The target is an Hpt domain-containing protein from Eubacteriales. Hpt domains typically relay phosphoryl groups in bacterial signalling.

Target sequence: MTLQECYEKLGGDYGAVSSRLPSEKFIQKYVLKFAEDKTMELLESSFEGGNFDEAFRAAHTIKGMCQNLSFARLEKSSSALTEALRGGRSPEAPELLQRVREDYELTADTIKEYKSGL

The site is mostly helical, spanning the target's Ser18 to Phe34 and Gly64 to Leu69, with a loop at Leu21 to Ser23. The starting minibinder has 74 residues and meets it with helices 3 and 4.

Starting binder: QSPPEELKYILENSKTLKEMAERLKRFLKENGMTSPYDYTIDKIIKEDDEESLEDLKELIRKLIKKFEEEEKRQ

Structure prediction before any mutation:
Amino acid sequence: MTLQECYEKLGGDYGAVSSRLPSEKFIQKYVLKFAEDKTMELLESSFEGGNFDEAFRAAHTIKGMCQNLSFARLEKSSSALTEALRGGRSPEAPELLQRVREDYELTADTIKEYKSGL
Amino acid sequence: QSPPEELKYILENSKTLKEMAERLKRFLKENGMTSPYDYTIDKIIKEDDEESLEDLKELIRKLIKKFEEEEKRQ
């Protein structure tokens, strides 16, 4: 699996990230580091524990990482959750968290598949 | 001083990786560009090694080239 194929599978925008970051090797390095990041664990635990300020910050962090790496699919779901947590938990937040969870799993699993073929 | 001149100054005159990264973050904030770069810059600061310093320099060089191309179109 190529890096471009990895981006296609996870619903990212390889053209956008290639125009912004300096090289495929640079992009690969930071894509692999995304799979090691613990922010999704923090989002899950904060939300379950009722700490919605912390959950908001975690969702916003995931959104920012996705903007940097052009993970467009996960960016969209994390953006929606971020807005649903702004200033407190809205009624939609549990459903939106489920969408983020699904998109994050797709993203992380795709990156692990990509890594296994290096 | 123009954006590519500021970036060249940062590249040439920063004494440490952390100083270079902090100057870059300030430049990006002043230019409304922070979101798309913060993740990689923060990872670069955390690793704080020779490879990460080269990554930071490559990022700055990419930005310089991007701004210079934009200036030529104007």
């Amino acid at each position: 699996m190529t890096l471009q194929e990895c981006y296609e599978k996870l619903g990212g925008d390889y053209g956008a990230v290639s125009s912004r970051l300096p090289s495929e090797k640079f992009i690969q390095k930071y894509v692999l580091k995304f799979a090691e990041d613990k922010t999704m664990e923090l989002l899950e635990s904060s939300f379950e524990g009722g700490n919605f300020d912390e959950a908001f910050r975690a969702a916003h962090t995931i959104k920012g990482m996705c903007q940097n790496l052009s993970f467009a699919r996960l960016e969209k779901s994390s953006s929606a959750l971020t807005e649903a947590l702004r200033g407190g938990r809205s009624p939609e937040a549990p459903e939106l968290l489920q969408r983020v969870r699904e998109d994050y799993e797709l993203t992380a699993d795709t990156i692990k598949e990509y890594k296994s073929g290096l | 001083q123009s954006p590519p001149e500021e970036l060249k100054y940062i590249l040439e005159n920063s004494k440490t990786l952390k100083e270079m990264a902090e100057r870059l973050k300030r430049f990006l904030k002043e230019n409304g560009m922070t979101s798309p770069y913060d993740y990689t810059i923060d990872k670069i600061i955390k690793e704080d090694d020779e490879e990460s310093l080269e990554d930071l320099k490559e990022l700055i060089r990419k930005l310089i080239k991007k701004f210079e191309e934009e200036e030529k179109r104007q």

All structures and outcomes here come from computation, not experiment. Every mutation is in the binder and is made on the current lead, initially the starting design.

Trial 1 is E51A/D55F. Both original helix 4 residues form salt bridges with the target's Lys29, and Asp55 also lies against Phe26 and hydrogen-bonds to Tyr30. The pair is predicted to leave the binder binding far less tightly. No reliable pose emerges, perhaps because Lys29 loses both acidic partners.

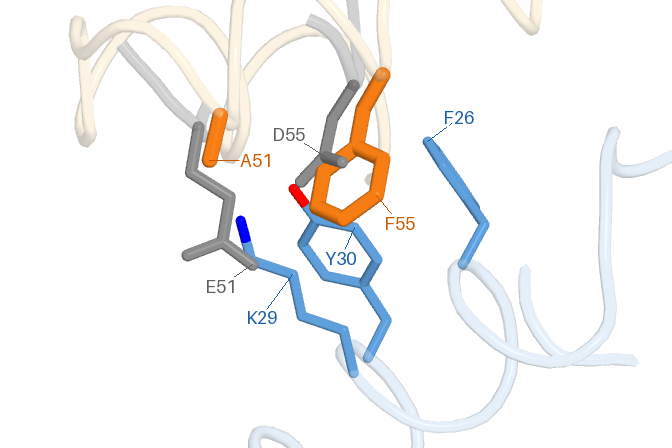
E51A/D55F beside the target's Phe26, Lys29 and Tyr30, with old side chains gray, new ones orange and target residues blue. Here and below, any dashes link polar atoms that lie close in one sampled model; the description keeps to bonds found in a majority of the models.

Trial 2, T40Y/D55K, changes Asp55 along with helix 3's Thr40, which touches the target's Phe26 and Tyr30 and hydrogen-bonds to Asn68. Against the current lead, it likely loses heavily on predicted binding. The binder cannot be placed with confidence. Lysine may repel the target's Lys29, and tyrosine may crowd the interface.

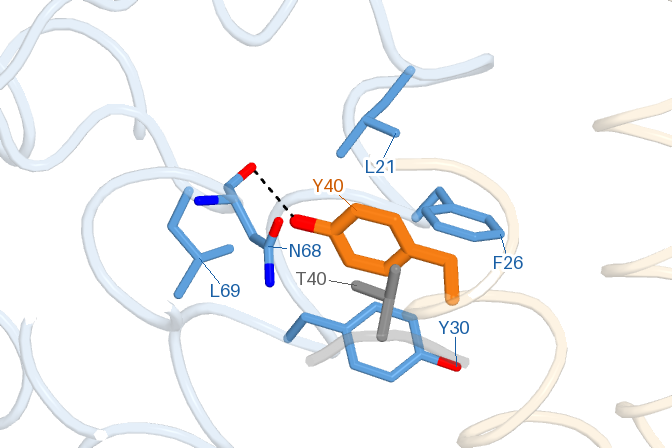
T40Y among the target's Leu21, Phe26, Tyr30, Asn68 and Leu69.

Trial 3 is D38N/E51Y. Asp38 only grazes the target's Asn68, while Glu51 pairs with Lys29. Engineered into the current lead, these mutations are predicted to loosen binding greatly. The binder shifts, Asn38 makes no lasting contact, and Tyr51 just reaches the target's Lys25. The lost charge pair may have helped hold the pose.

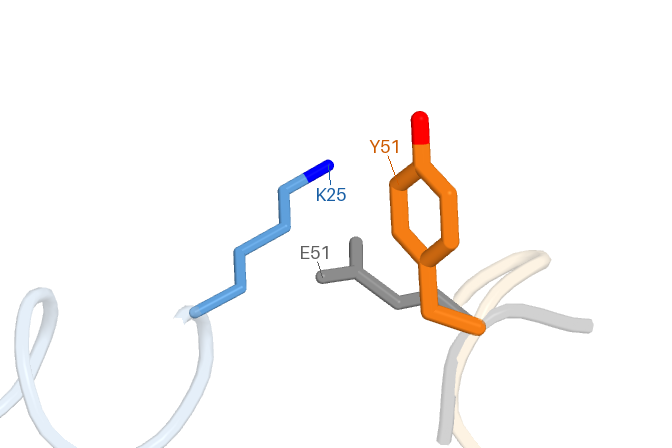
E51Y near the target's Lys25, with the old binder overlaid on the new pose.

Trial 4 examines S35H/P36N on helix 3. Ser35 brushes the target's Gly64, Gln67 and Asn68, while Pro36 rests on Arg20 and makes a backbone hydrogen bond to Asn68. Predicted binding is enhanced, and this becomes the current lead. His35 and Asn36 make backbone hydrogen bonds to Asn68 and Arg20, respectively. The binder's Asp38 and Tyr39 also bond to Asn68, Thr40 loses a bond to it, and Tyr37 reaches Leu21. Removing proline may let the backbone settle closer, though neither mutation is tested alone.

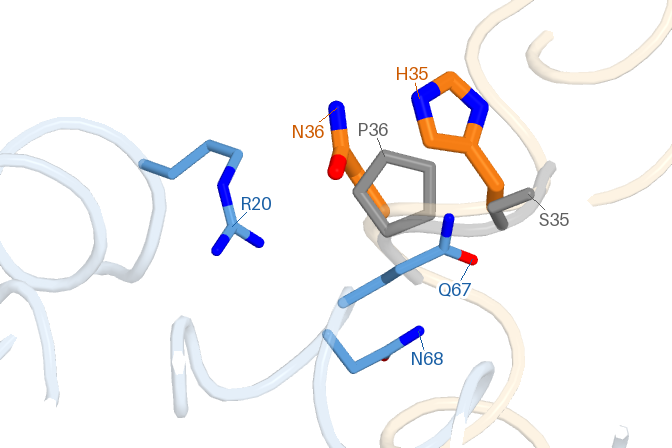
S35H/P36N with the target's Arg20, Gln67 and Asn68.

Trial 5 is N36S/L59V. Asn36 holds the target's Arg20, and Leu59 skims Leu21, Pro22 and Phe26. The binder is expected to bind about as tightly, and the current lead stays. Ser36 bonds through its backbone to Arg20 and Asn68, and Val59 settles against Pro22 and Phe26. Asparagine's side chain seems dispensable at 36.

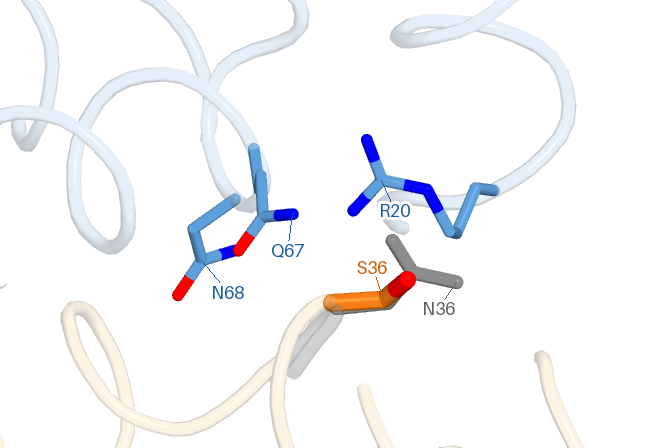
N36S with the target's Arg20, Gln67 and Asn68.

Trial 6 is Y37R/E47L. Tyr37 lies across the target's Arg20 and Leu21, and Glu47 forms a salt bridge with Lys33. Against the current lead, the pair loses on modelled binding. Arg37 touches only Arg20, and Leu47 meets Lys33 without the charge pairing. Either loss could be responsible.

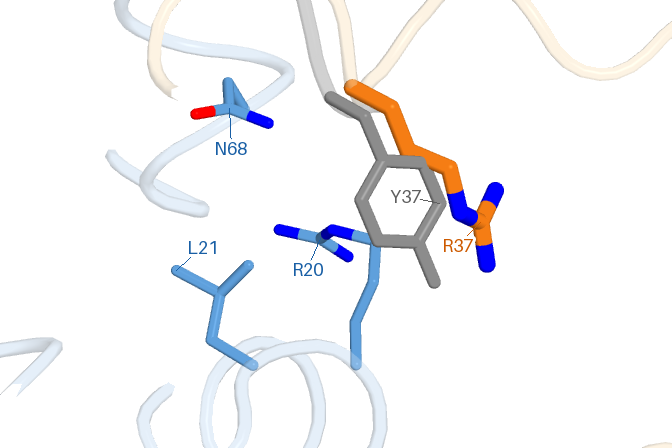
Y37R with the target's Arg20, Leu21 and Asn68.

Trial 7, N36D/Y37K, replaces two residues that rest on the target's Arg20. Built into the current lead, it is expected to loosen binding sharply. No dependable pose is found, so contacts offer no explanation, though lysine beside Arg20 could be repelled.

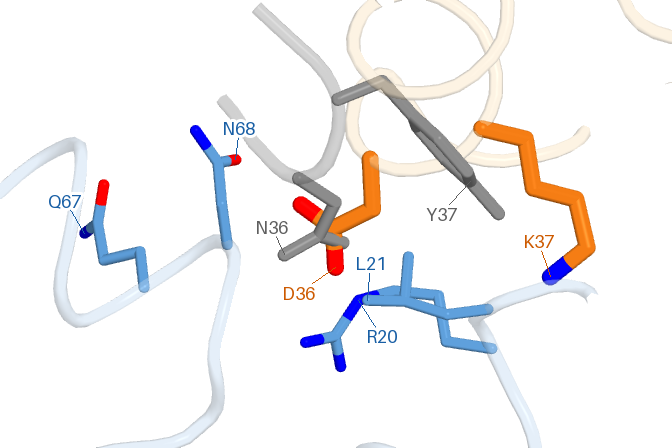
N36D/Y37K with the target's Arg20, Leu21, Gln67 and Asn68.

Trial 8 examines Y37W/I44A. Tyr37 covers the target's Arg20 and Leu21, and Ile44 leans on Tyr30. Modelled binding is diminished. Trp37 misses Leu21, Ala44 scarcely reaches Tyr30, and the binder's Asn36 loses its bond to Arg20. A larger ring may fit poorly at 37, but trimming Ile44 could also matter.

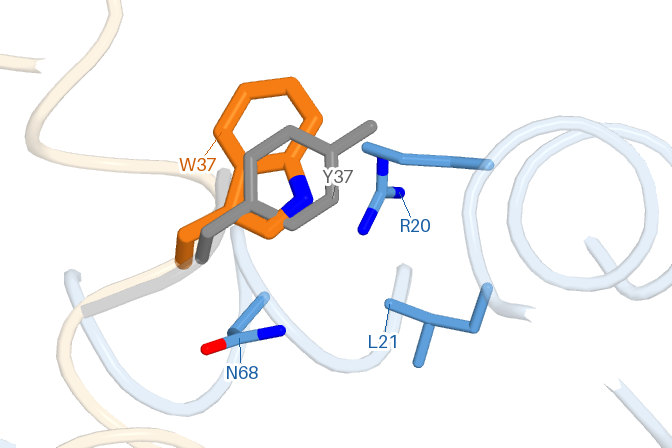
Y37W with the target's Arg20, Leu21 and Asn68.

Trial 9 is Y39W/K43L. Tyr39 sits among the target's Tyr30, Met65, Asn68 and Leu69, hydrogen-bonding to the backbone of Tyr30 and Phe34. Lys43 touches the target's Tyr30 and Lys33 and pairs with its Asp37. The binder is predicted to bind more tightly, and this becomes the current lead. Trp39 gives up the bonds to Tyr30 and Phe34 but extends its packing to Lys33 and Phe34. Leu43 still contacts Tyr30 and Lys33. Fuller burial of a largely nonpolar pocket plausibly outweighs the lost polar contacts, with the credit undivided between the mutations.

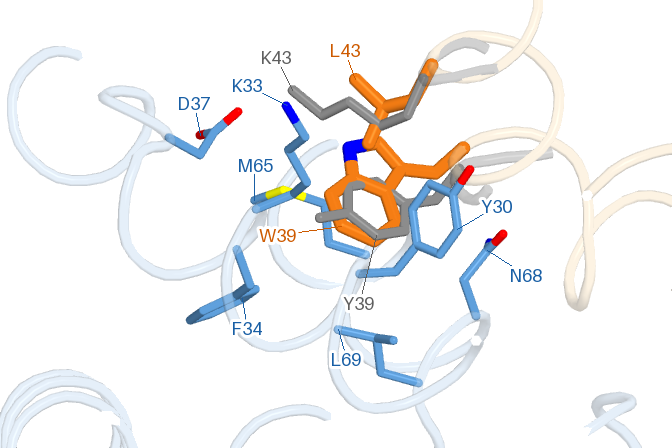
Y39W/K43L with the target's Tyr30, Lys33, Phe34, Asp37, Met65, Asn68 and Leu69.

Trial 10 is S52Y/L59W, on helix 4. Ser52 grazes the target's Lys29, and Leu59 skims Leu21, Pro22 and Phe26. Against the current lead, it is predicted to lose by a wide margin. Tyr52 meets Lys25 and Lys29, while Trp59 presses on Leu21, Pro22 and Phe26 and bonds to Arg20's backbone. However, the binder's Glu51 loses Lys29 and its Tyr37 loses Leu21, suggesting that the added bulk displaces more useful contacts.

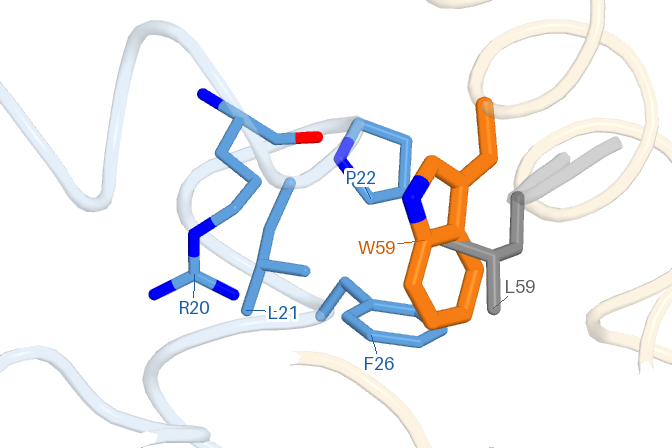
L59W with the target's Arg20, Leu21, Pro22 and Phe26.

Trial 11 is H35P/D38S. His35 touches the target's Gln67, and both residues hydrogen-bond to Asn68. In the current lead, these mutations are predicted to preserve binding, and they are not kept. Pro35 retains the backbone bond, while Ser38 hardly touches Asn68. The Gln67 contact and Asp38's bonds appear expendable.

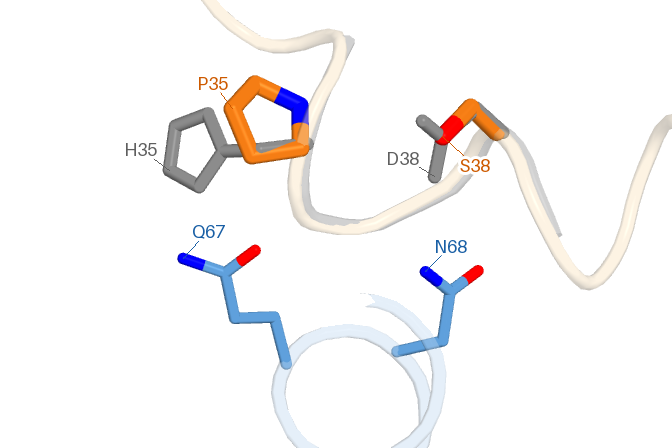
H35P/D38S with the target's Gln67 and Asn68.

Trial 12 examines H35P/E58A, changing His35, beside the target's Gln67, and Glu58, which rests on Pro22. Computed binding is essentially unaffected, and the current lead stands. Pro35 again bonds to Asn68, and Ala58 still reaches Pro22, so a short side chain apparently suffices.

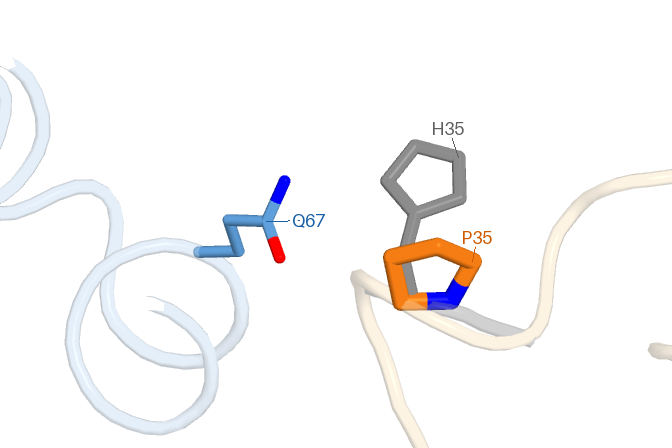
H35P beside the target's Gln67.

Trial 13, H35P/K66I, combines the same His35 mutation with one at Lys66, which brushes the target's Ser19. The binder is predicted to bind just as tightly, and neither is adopted. Pro35 behaves as before, and Ile66 only skims Ser19 and Arg20, presumably too lightly to matter.

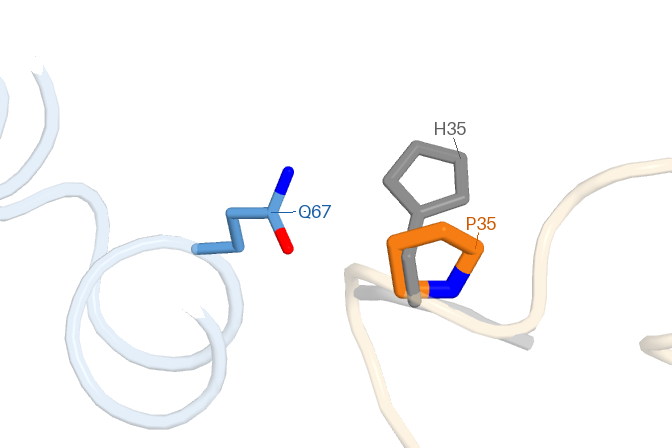
H35P next to the target's Gln67.

Trial 14 is D38L/T40M. Both original residues hydrogen-bond to the target's Asn68, and Thr40 also meets Phe26 and Tyr30. Against the current lead, it ties on computed binding and is set aside. Leu38 largely lets go of Asn68. Met40 keeps a backbone bond there and extends its packing to Leu21 and Asn68, which may offset the lost hydrogen bonds.

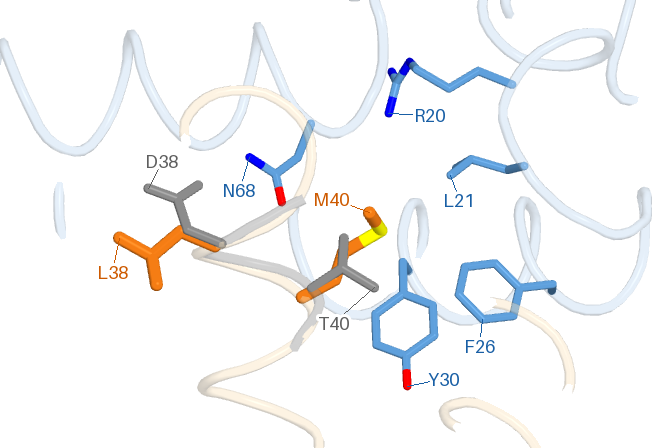
D38L/T40M with the target's Arg20, Leu21, Phe26, Tyr30 and Asn68.

Trial 15 is L43K/D55N. Leu43 lies on the target's Tyr30 and Lys33, while Asp55 engages Phe26, Lys29 and Tyr30. Engineered into the current lead, the pair is expected to loosen binding greatly. The pose moves, leaving Lys43 on Tyr30 alone and Asn55 on Pro22. Asparagine is close to aspartate in shape, which points to the missing charge, although restoring Lys43 may contribute.

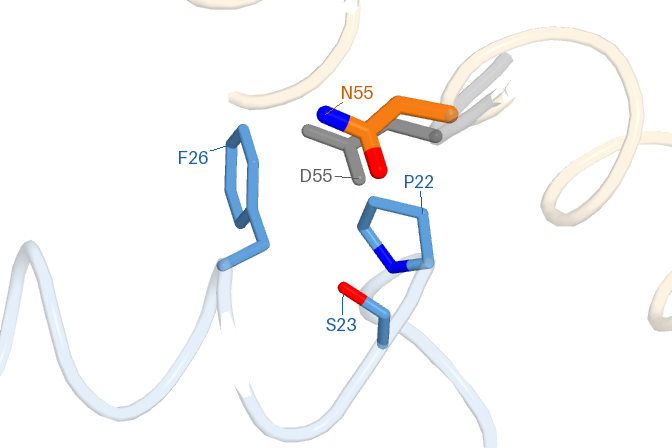
D55N with the target's Pro22, Ser23 and Phe26, the old binder overlaid on the new pose.

Trial 16 examines W39G/L43E. Trp39 fills the pocket lined by the target's Tyr30, Phe34, Met65 and Leu69, with Leu43 alongside on Tyr30 and Lys33. Predicted binding is greatly diminished. Gly39 keeps only its backbone bond to Asn68, and Glu43 touches only Tyr30. The empty pocket is the likeliest cause, and glycine may also destabilize the helix.

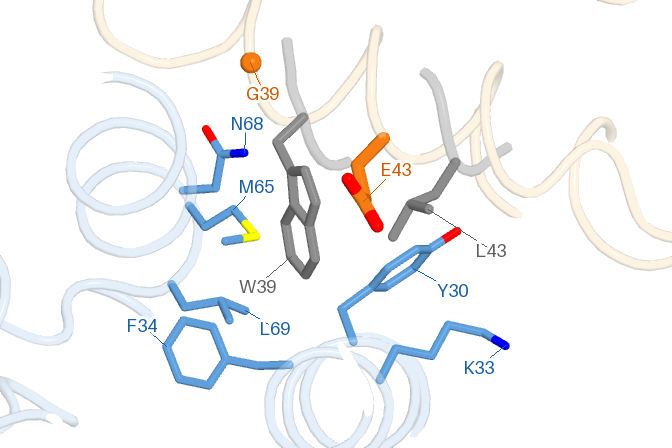
W39G/L43E with the target's Tyr30, Lys33, Phe34, Met65, Asn68 and Leu69.

Trial 17, Y37R/E51Y, replaces Tyr37, on the target's Arg20 and Leu21, and Glu51, paired with Lys29. The binder is expected to bind far less tightly. It shifts, Arg37 has no stable partner, and Tyr51 hydrogen-bonds to the target's Lys25. Both designs carrying E51Y change pose, suggesting that Glu51 helps position the binder.

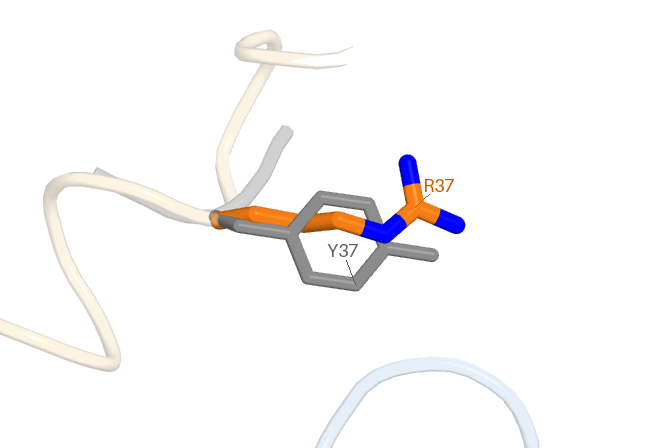
Y37R with the old binder overlaid on the new pose and no target residue near enough to draw.

Trial 18 is D38T/E58Y. Asp38 bonds to the target's Asn68 through backbone and side chain, and Glu58 rests on Pro22. Against the current lead, it loses on predicted binding. Thr38 keeps the backbone bond and Tyr58 still meets Pro22. Since other designs lose more at 38 without penalty, the contacts do not explain this result.

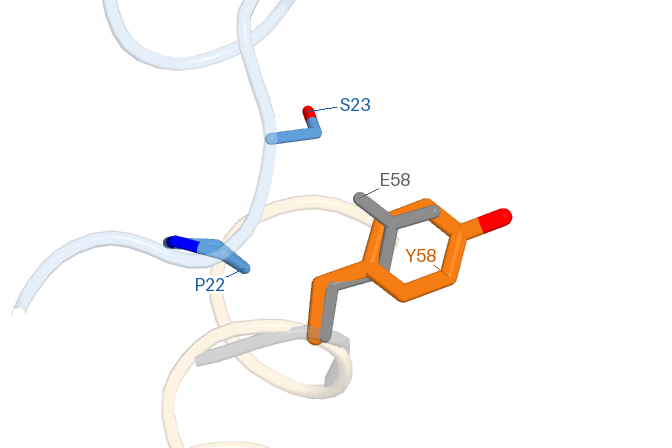
E58Y with the target's Pro22 and Ser23.

The best design is that of trial 9, carrying S35H/P36N/Y39W/K43L. Its modelled interface is confident, and it is predicted to bind far better than the start.

Final binder: QSPPEELKYILENSKTLKEMAERLKRFLKENGMTHNYDWTIDLIIKEDDEESLEDLKELIRKLIKKFEEEEKRQ

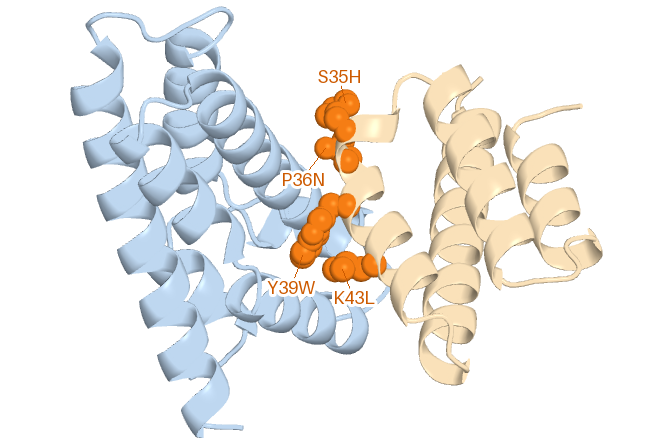
The final complex, with the target pale blue, the binder pale orange and side chains that differ from the start as orange spheres.

The predictions favor a large aromatic at binder position 39, filling the pocket of the target's Tyr30, Phe34, Met65 and Leu69, with tryptophan there and leucine at 43 the best combination tried. They favor backbone hydrogen bonds from the start of helix 3 to the target's Arg20 and Asn68, with asparagine or serine at 36 and Tyr37 spanning Arg20 and Leu21. Acidic residues at 51 and 55 suit the target's Lys29, and every design replacing either fares far worse, though always alongside another mutation. Glu47, facing the target's Lys33, also seems worth keeping.

Binder positions 35, 38 and 66 look tolerant, as do methionine at 40, alanine at 58 and valine at 59. The predictions argue against emptying the pocket, placing positive charges beside the target's Arg20 or Lys29, and adding bulky aromatics along helix 4, even where they make new contacts.